Student: The surface this nanobody covers on antibiotic biosynthesis monooxygenase from Actinomycetota is mainly a helical stretch, the loop after it and an adjoining strand.

The target sequence is: MVGVLARFEFIAGHEEEISRFFAEGRAIVEGQPVSTGWYAARLGPTTYAAFAVFATEADRDGLLAAGGPVLSKTYGHLFAVPPTFDKADIVEHRTPAPVE

The starting nanobody is: QVQLVESGGGVVQPGRSLRLSCAASGSTSDIFVMGWYRQAPGKQRELVASIGVDNGYTNYADSVKGRFTISRDNSKNTMYLQMNSLKPEDTAVYYCYADAEYWDSDTGYQIEQYWGQGTQVTVSS

Co-folded model of the target and the binder:
């Protein structure tokens, strides 16, 4: 079980476009052979992170290769600095039972 | 790999114009943003302007809005900064930059930022 931590710093004043960026990121995840978890979080006014979990490294790398270029070409003008993408091994996790 | 070469800097009087150029070479198809930073003596580097390669969206620092225009010639992989109504406060080294997609054999998908060597712009009477 593996993951990726992405960190984003955006140019101020683009809240609607930032929302579209993460909504399209979710759509890309939903359209691929599935990650087992995906979260996007706001840490500050222009600071965001996303964390995604996958069964295999191949699934993670395949999603990043397919989705990264699409999002960067469409929304890369919003980045104040280049985002970072750190590969992770999942050492502990807890997933609550799904709601009905 | 991307190489960036700036040109067009110089010394001008207040109220005059300059046009900076930045030529990109190497793996230029991976570039998705280009732009300009500047650094005045004793100050932090600041973003001046940027342009999205595919979408054409531009960003400008408040201090240059209405005076500076960023543009790009896709056929030549060259970006321009037209600087009109120059002020002494615009005196700085101007750096071209580019953000490009990069696939590293060890760390996977990344975004790299490339920089030119800088060109001096001096506005003085």
């Amino acid at each position: 079980m593996v993951g990726v931590l992405a960190r984003f710093e955006f140019i101020a004043g683009h809240e609607e476009e930032i929302s579209r960026f993460f909504a399209e990121g979710r759509a890309i995840v939903e359209g691929q052979p599935v990650s087992t978890g995906w979260y996007a979080a706001r840490l500050g006014p222009t600071t965001y992170a996303a964390f995604a979990v996958f069964a295999t490294e191949a699934d993670r790398d395949g999603l990043l290769a397919a989705g990264g270029p699409v999002l960067s070409k469409t929304y890369g003008h919003l980045f104040a600095v280049p985002p970072t993408f750190d590969k992770a091994d999942i050492v502990e996790h807890r997933t609550p039972a799904p709601v009905e | 790999q991307v190489q960036l070469v700036e040109s067009g800097g110089g010394v001008v009087q207040p109220g005059r114009s300059l046009r900076l150029s930045c030529a990109a070479s190497g793996s230029t198809s991976d570039i998705f943003v280009m732009g300009w930073y500047r650094q005045a003596p004793g100050k932090q580097r600041e973003l001046v302007a940027s342009i999205g390669v595919d979408n054409g969206y531009t960003n400008y620092a408040d201090s240059v809005k209405g005076r500076f225009t960023i543009s790009r010639d896709n056929s030549k992989n060259t970006m321009y900064l037209q600087m009109n109504s120059l002020k002494p406060e615009d005196t700085a080294v101007y750096y071209c930059y580019a953000d490009a997609e990069y696939w590293d054999s060890d760390t996977g998908y990344q975004i790299e930022q490339y920089w030119g060597q800088g060109t001096q712009v001096t506005v003085s009477s």

How should I read the comparisons?

Tutor: Every structure and binding outcome here is a computed prediction, and nothing is measured. Each mutant is compared with the parent sequence, the best design up to that point. Numbering is sequential along each chain, not by an antibody scheme.

Student: The first mutant combines p.Val33Thr and p.Thr107Lys. In CDR1, Val33 rests against target Gly76 and His77, while Thr107 in CDR3 grazes target Lys87. What happens?

Tutor: It ranks about the same, so the parent sequence stays. Thr33 only brushes Gly76 and His77, and Lys107 hardly engages Lys87, suggesting that little depends on these side chains.

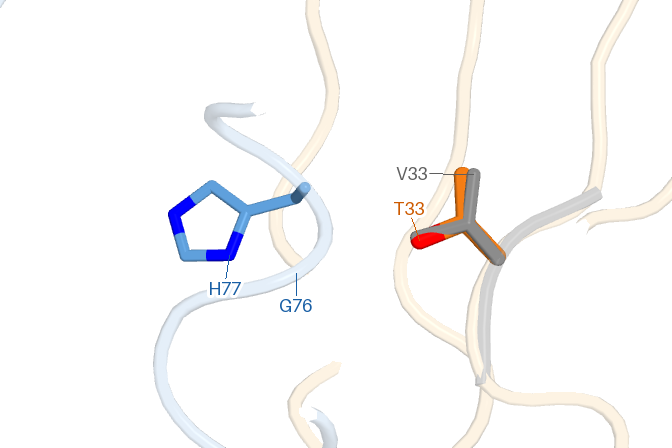
The mutation p.Val33Thr is shown beside target Gly76 and His77, with the old side chain gray, the new one orange and target residues blue. Here and below, any dashes link polar atoms that lie close in one sampled model; a bond that most other predictions lack is treated as absent in the text.

Student: What about p.Asp99Asn with p.Tyr109Trp, both in CDR3? Asp99 scarcely reaches target Pro82. Tyr109 lies against target Gly68, Pro69 and Phe85, hydrogen-bonding to Ser72 and the Gly68 backbone.

Tutor: Predicted binding is far weaker. Trp109 adds target Leu64 to its neighbours but loses both hydrogen bonds, and binder Gln110 loses its bond to the Phe85 backbone. This pair alone cannot separate the mutations' effects.

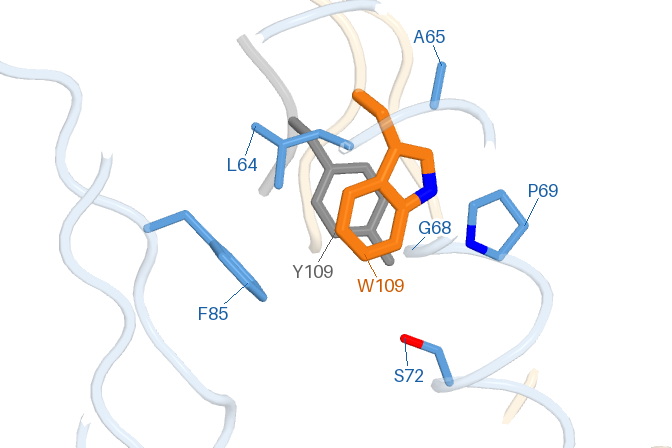
Here p.Tyr109Trp appears with target Leu64, Gly68, Pro69, Ser72 and Phe85.

Student: And p.Trp103Glu with p.Thr107Tyr? In CDR3, Trp103 leans on target Asp61 and Ala65, and Thr107 skims target Lys87.

Tutor: This mutant ranks far lower. Glu103 keeps only a faint contact with Ala65, though Tyr107 makes a backbone hydrogen bond to Lys87. Replacing a broad ring with an acid near Asp61 may be costly, but neither mutation is isolated.

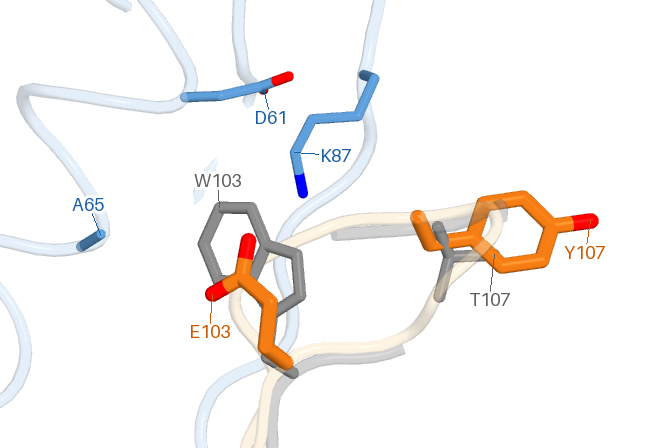
Both p.Trp103Glu and p.Thr107Tyr are drawn with target Asp61, Ala65 and Lys87.

Student: In CDR2, Asn59 touches target Ile11 and hydrogen-bonds to the His77 backbone. How does p.Asn59Val fare?

Tutor: It is expected to reduce affinity. Valine contacts Ile11, His14 and His77, but its side chain cannot hydrogen-bond, and binder Asn55 also loses its bond to His77. Those losses seem to outweigh new contacts from binder Leu47 and Ser50.

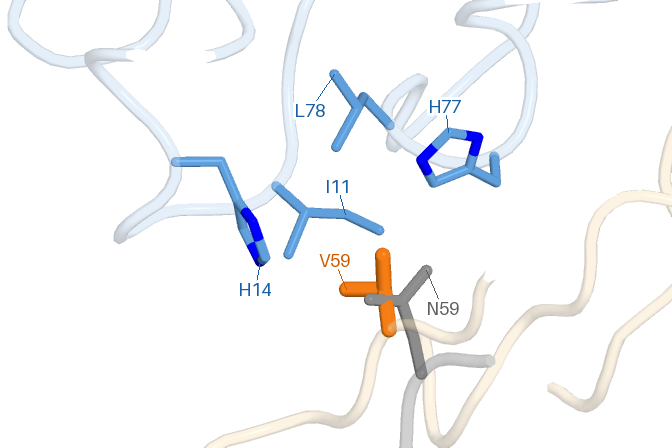
Target Ile11, His14 and His77 are shown around p.Asn59Val.

Student: What does p.Tyr109Trp do alone, replacing the tyrosine bonded to target Gly68 and Ser72?

Tutor: It ranks lower, though less severely than with p.Asp99Asn. Tryptophan still meets Gly68, Pro69 and Phe85, but both bonds disappear, as does that of binder Gln110. The bulkier ring may disturb the loop's fit.

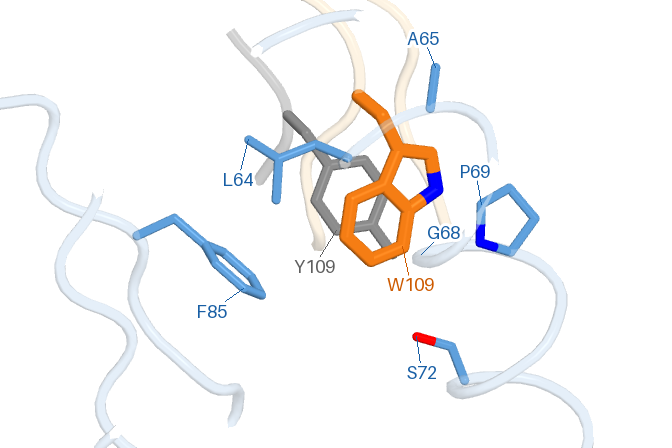
The single mutation p.Tyr109Trp is shown with target Gly68, Pro69, Ser72 and Phe85.

Student: Gln113 in CDR3 sits against target Pro82. What follows from p.Gln113Glu?

Tutor: It is predicted to diminish binding. Glu113 still meets Pro82, so the contacts don't explain this; perhaps a charge is unwelcome beside the nonpolar ring.

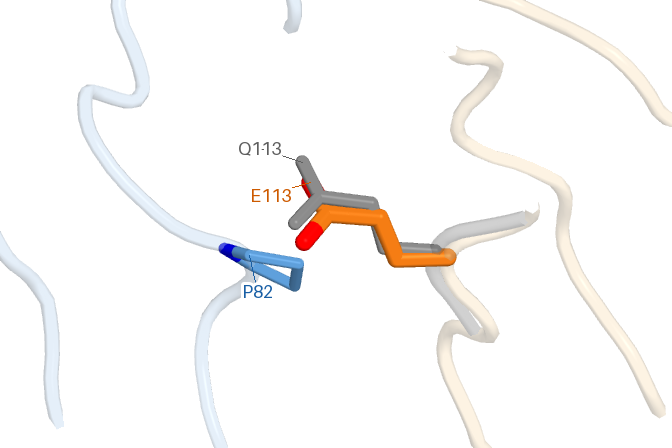
This view shows p.Gln113Glu next to target Pro82.

Student: And p.Asp99Phe, where the aspartate only brushes that same proline?

Tutor: The mutant ranks higher and becomes the parent sequence. Phe99 nestles against target Phe79, Val81 and Pro82, although binder Val33 loses contact with target His77. This hydrophobic loop patch probably suits an aromatic ring better than a carboxylate, which prefers water.

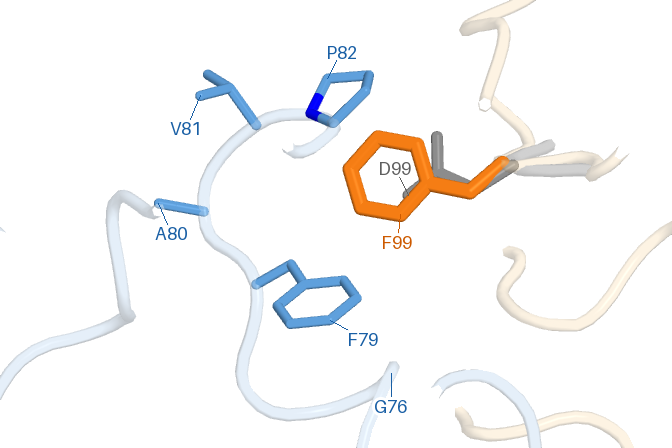
Target Phe79, Ala80, Val81 and Pro82 accompany p.Asp99Phe.

Student: How about p.Ser29Leu in CDR1 with p.Ser50Tyr in CDR2? Ser29 lightly touches target Lys73, as Ser50 does target Ile11 and His77.

Tutor: Together they are expected to reduce affinity greatly. Leu29 finds no lasting contact, while Tyr50 presses on His77. Hydrogen bonds vanish from binder Tyr37 to the target Ala80 backbone and from binder Asn59 to target His14. The tyrosine may crowd the interface, though either mutation could contribute.

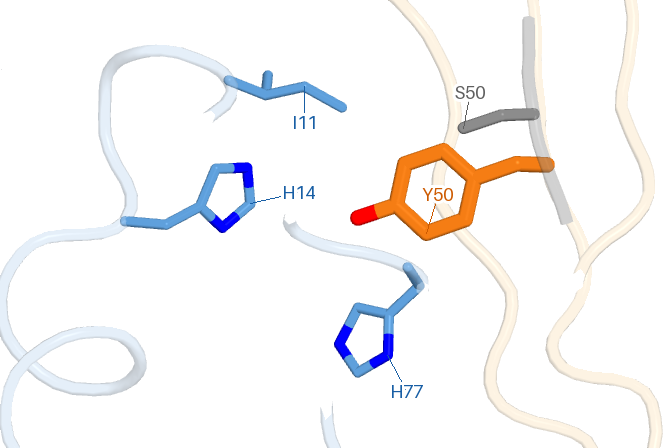
Here p.Ser50Tyr appears with target Ile11, His14 and His77.

Student: What if p.Tyr109Phe removes just the hydroxyl from the tyrosine bonded to target Gly68 and Ser72?

Tutor: Predicted binding is weaker. Phe109 contacts target Leu64, Gly68 and Phe85 but makes neither hydrogen bond, which suggests that the hydroxyl itself matters.

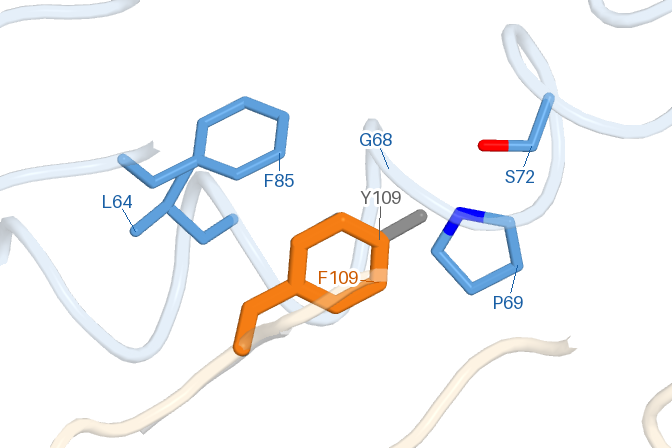
The mutation p.Tyr109Phe is drawn with target Leu64, Gly68, Ser72 and Phe85.

Student: Ile111 in CDR3 fits against target Pro82, Pro83 and Phe85. What does p.Ile111Arg do?

Tutor: It ranks far lower. The mutant cannot be placed reliably on the target, so its contacts are unknown. A long, charged side chain plausibly suits those nonpolar rings poorly.

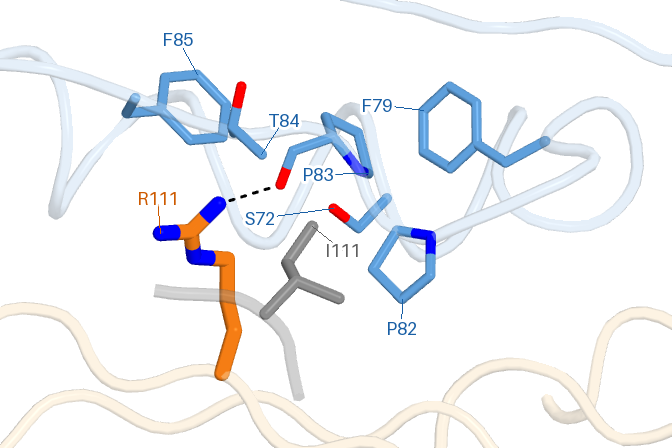
Target Pro82, Pro83 and Phe85 are shown with p.Ile111Arg.

Student: In CDR1, Phe32 spans target Ser72, Lys73, Gly76 and Phe79. What about p.Phe32Ser?

Tutor: That is predicted to diminish binding sharply. Ser32 retains only Lys73. Serine is probably too small to cover this helix face, and contacts gained by binder Val33 and Glu101 do not appear to compensate.

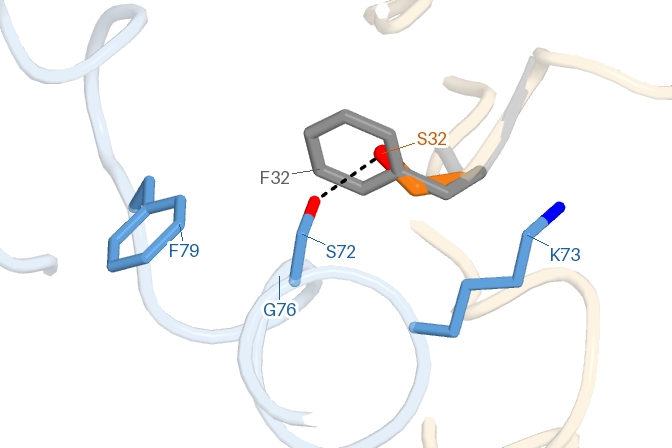
This view shows p.Phe32Ser with target Ser72, Lys73, Gly76 and Phe79.

Student: With Phe99 in the parent sequence, Tyr109 still bonds to target Gly68 and Ser72. How does p.Tyr109Trp fare in this setting?

Tutor: Again it ranks lower. Trp109 touches Gly68, Pro69, Ser72 and Phe85 without hydrogen-bonding, and binder Ile111 loses contact with Phe85. A larger ring apparently cannot replace the hydroxyl's bonds.

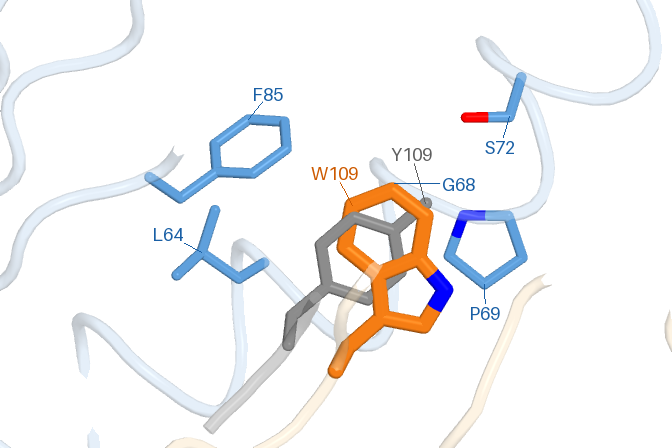
Target Gly68, Pro69, Ser72 and Phe85 surround p.Tyr109Trp.

Student: Asp54 in CDR2 forms a salt bridge with target Lys73. Does p.Asp54Glu change anything?

Tutor: Predicted binding is essentially unchanged, and the parent sequence keeps aspartate. Glu54 makes the same bridge, perhaps because the flexible lysine accommodates either length.

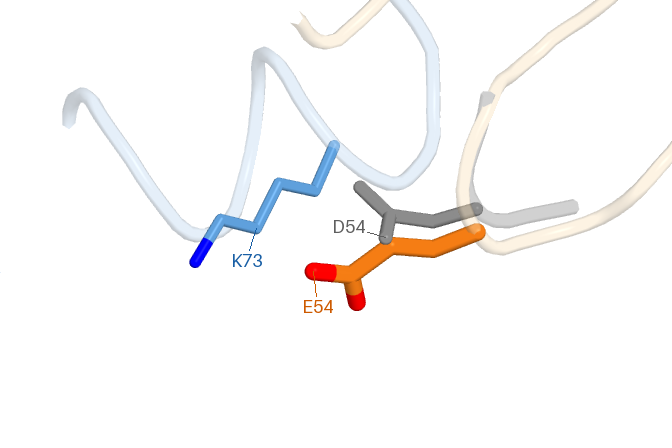
Here p.Asp54Glu appears beside target Lys73.

Student: What of p.Tyr57Lys with p.Tyr102Thr? Tyr57 in CDR2 rests on target His77, while Tyr102 in CDR3 has no consistent target contact.

Tutor: The pair is expected to enhance affinity, and both mutations join the parent sequence. Lys57 keeps the His77 contact and adds a salt bridge to target Glu17, while Thr102 remains unengaged. The charge pairing is a plausible cause, but its share is not isolated.

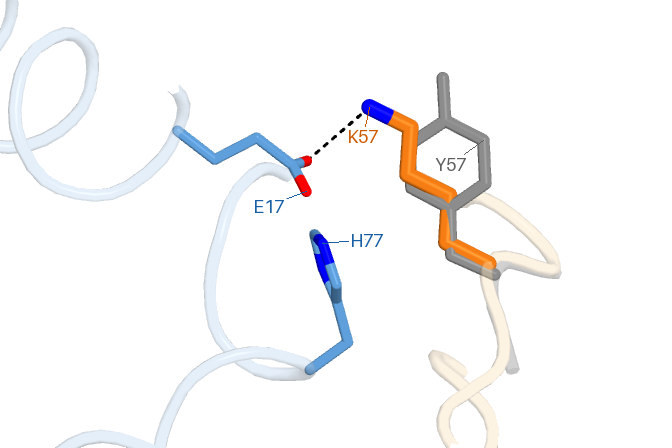
The mutation p.Tyr57Lys is shown with target Glu17 and His77.

Student: Binder Phe99 lies against target Phe79, Val81 and Pro82. What happens when p.Phe99Tyr adds a hydroxyl?

Tutor: The mutant ranks lower. Tyr99 keeps those contacts and hydrogen-bonds to the target backbone at Phe79 and Ala80, yet binder Asn55 and Asn59 lose their bonds to target His77. Accommodating the hydroxyl may shift the binder at CDR2's expense.

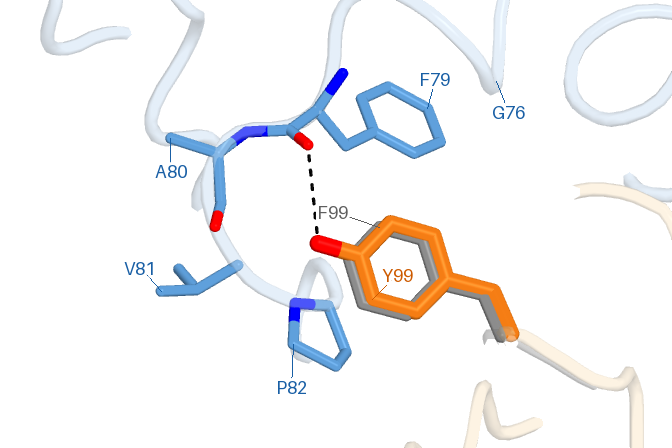
Target Phe79, Ala80, Val81 and Pro82 are drawn around p.Phe99Tyr.

Student: Glu101 in CDR3 touches target Pro69 and hydrogen-bonds to Ser72. And p.Glu101Asn?

Tutor: It is predicted to boost binding and is carried forward. Asn101 keeps both interactions, and binder Tyr109 gains contact with target Leu64. A shorter, neutral side chain may fit more comfortably, though the contacts explain little.

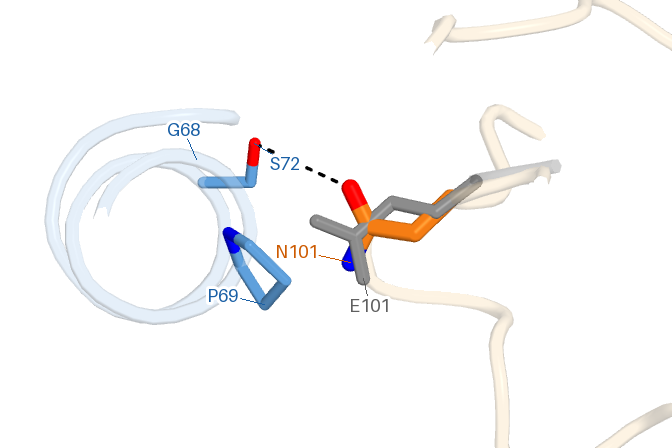
This view shows p.Glu101Asn with target Gly68, Pro69 and Ser72.

Student: What about p.Asn101Phe, replacing that asparagine beside target Pro69 and Ser72?

Tutor: Predicted binding is weaker, so Asn101 stays. Phe101 contacts Pro69, Ser72 and Lys73 but forfeits the hydrogen bond, and binder Asn55 and Asn59 lose theirs to target His77. The site seems to prefer a compact polar group.

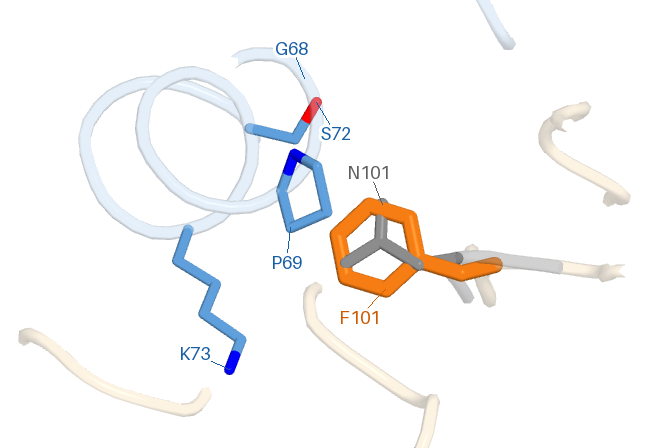
Here p.Asn101Phe appears with target Pro69, Ser72 and Lys73.

Student: Which design is best overall?

Tutor: The one carrying p.Tyr57Lys, p.Asp99Phe, p.Glu101Asn and p.Tyr102Thr. It ranks far higher than the starting nanobody, and its interface is predicted with confidence.

Its sequence is: QVQLVESGGGVVQPGRSLRLSCAASGSTSDIFVMGWYRQAPGKQRELVASIGVDNGKTNYADSVKGRFTISRDNSKNTMYLQMNSLKPEDTAVYYCYAFANTWDSDTGYQIEQYWGQGTQVTVSS

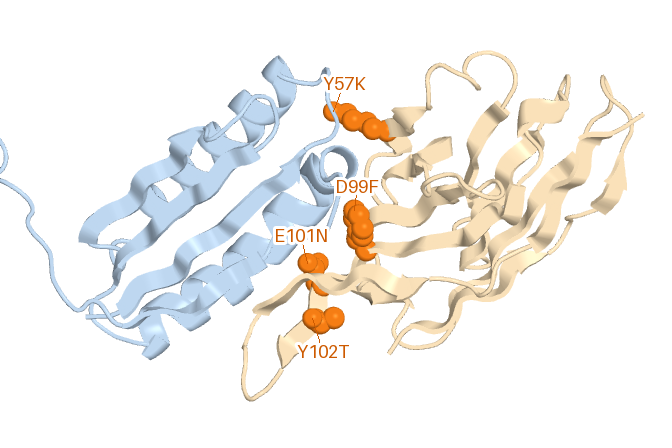
The whole final complex shows the target in pale blue and the binder in pale orange, with side chains that differ from the start as orange spheres.

Student: So what does this target want from a binder?

Tutor: The predictions favor hydrophobic side chains at binder positions 32, 99 and 111: phenylalanine across the target helix near Gly76, another phenylalanine on Phe79, Val81 and Pro82, and isoleucine against Pro82, Pro83 and Phe85. At binder position 109 they favor tyrosine, which offers both a ring and hydrogen bonds to target Gly68 and Ser72.

Around these, they favor neutral amides at binder positions 59, 101 and 113, and accept either acid at 54, facing target Lys73. Binder Lys57, near target Glu17, and Trp103 also look useful, though that evidence comes from paired mutations.

They disfavor shrinking binder Phe32, replacing Tyr109 with another aromatic residue, or placing charges beside target Pro82. Extra contacts are not enough in themselves: the mutants that gain them while breaking the bonds from binder Asn55 and Asn59 to target His77 all rank lower.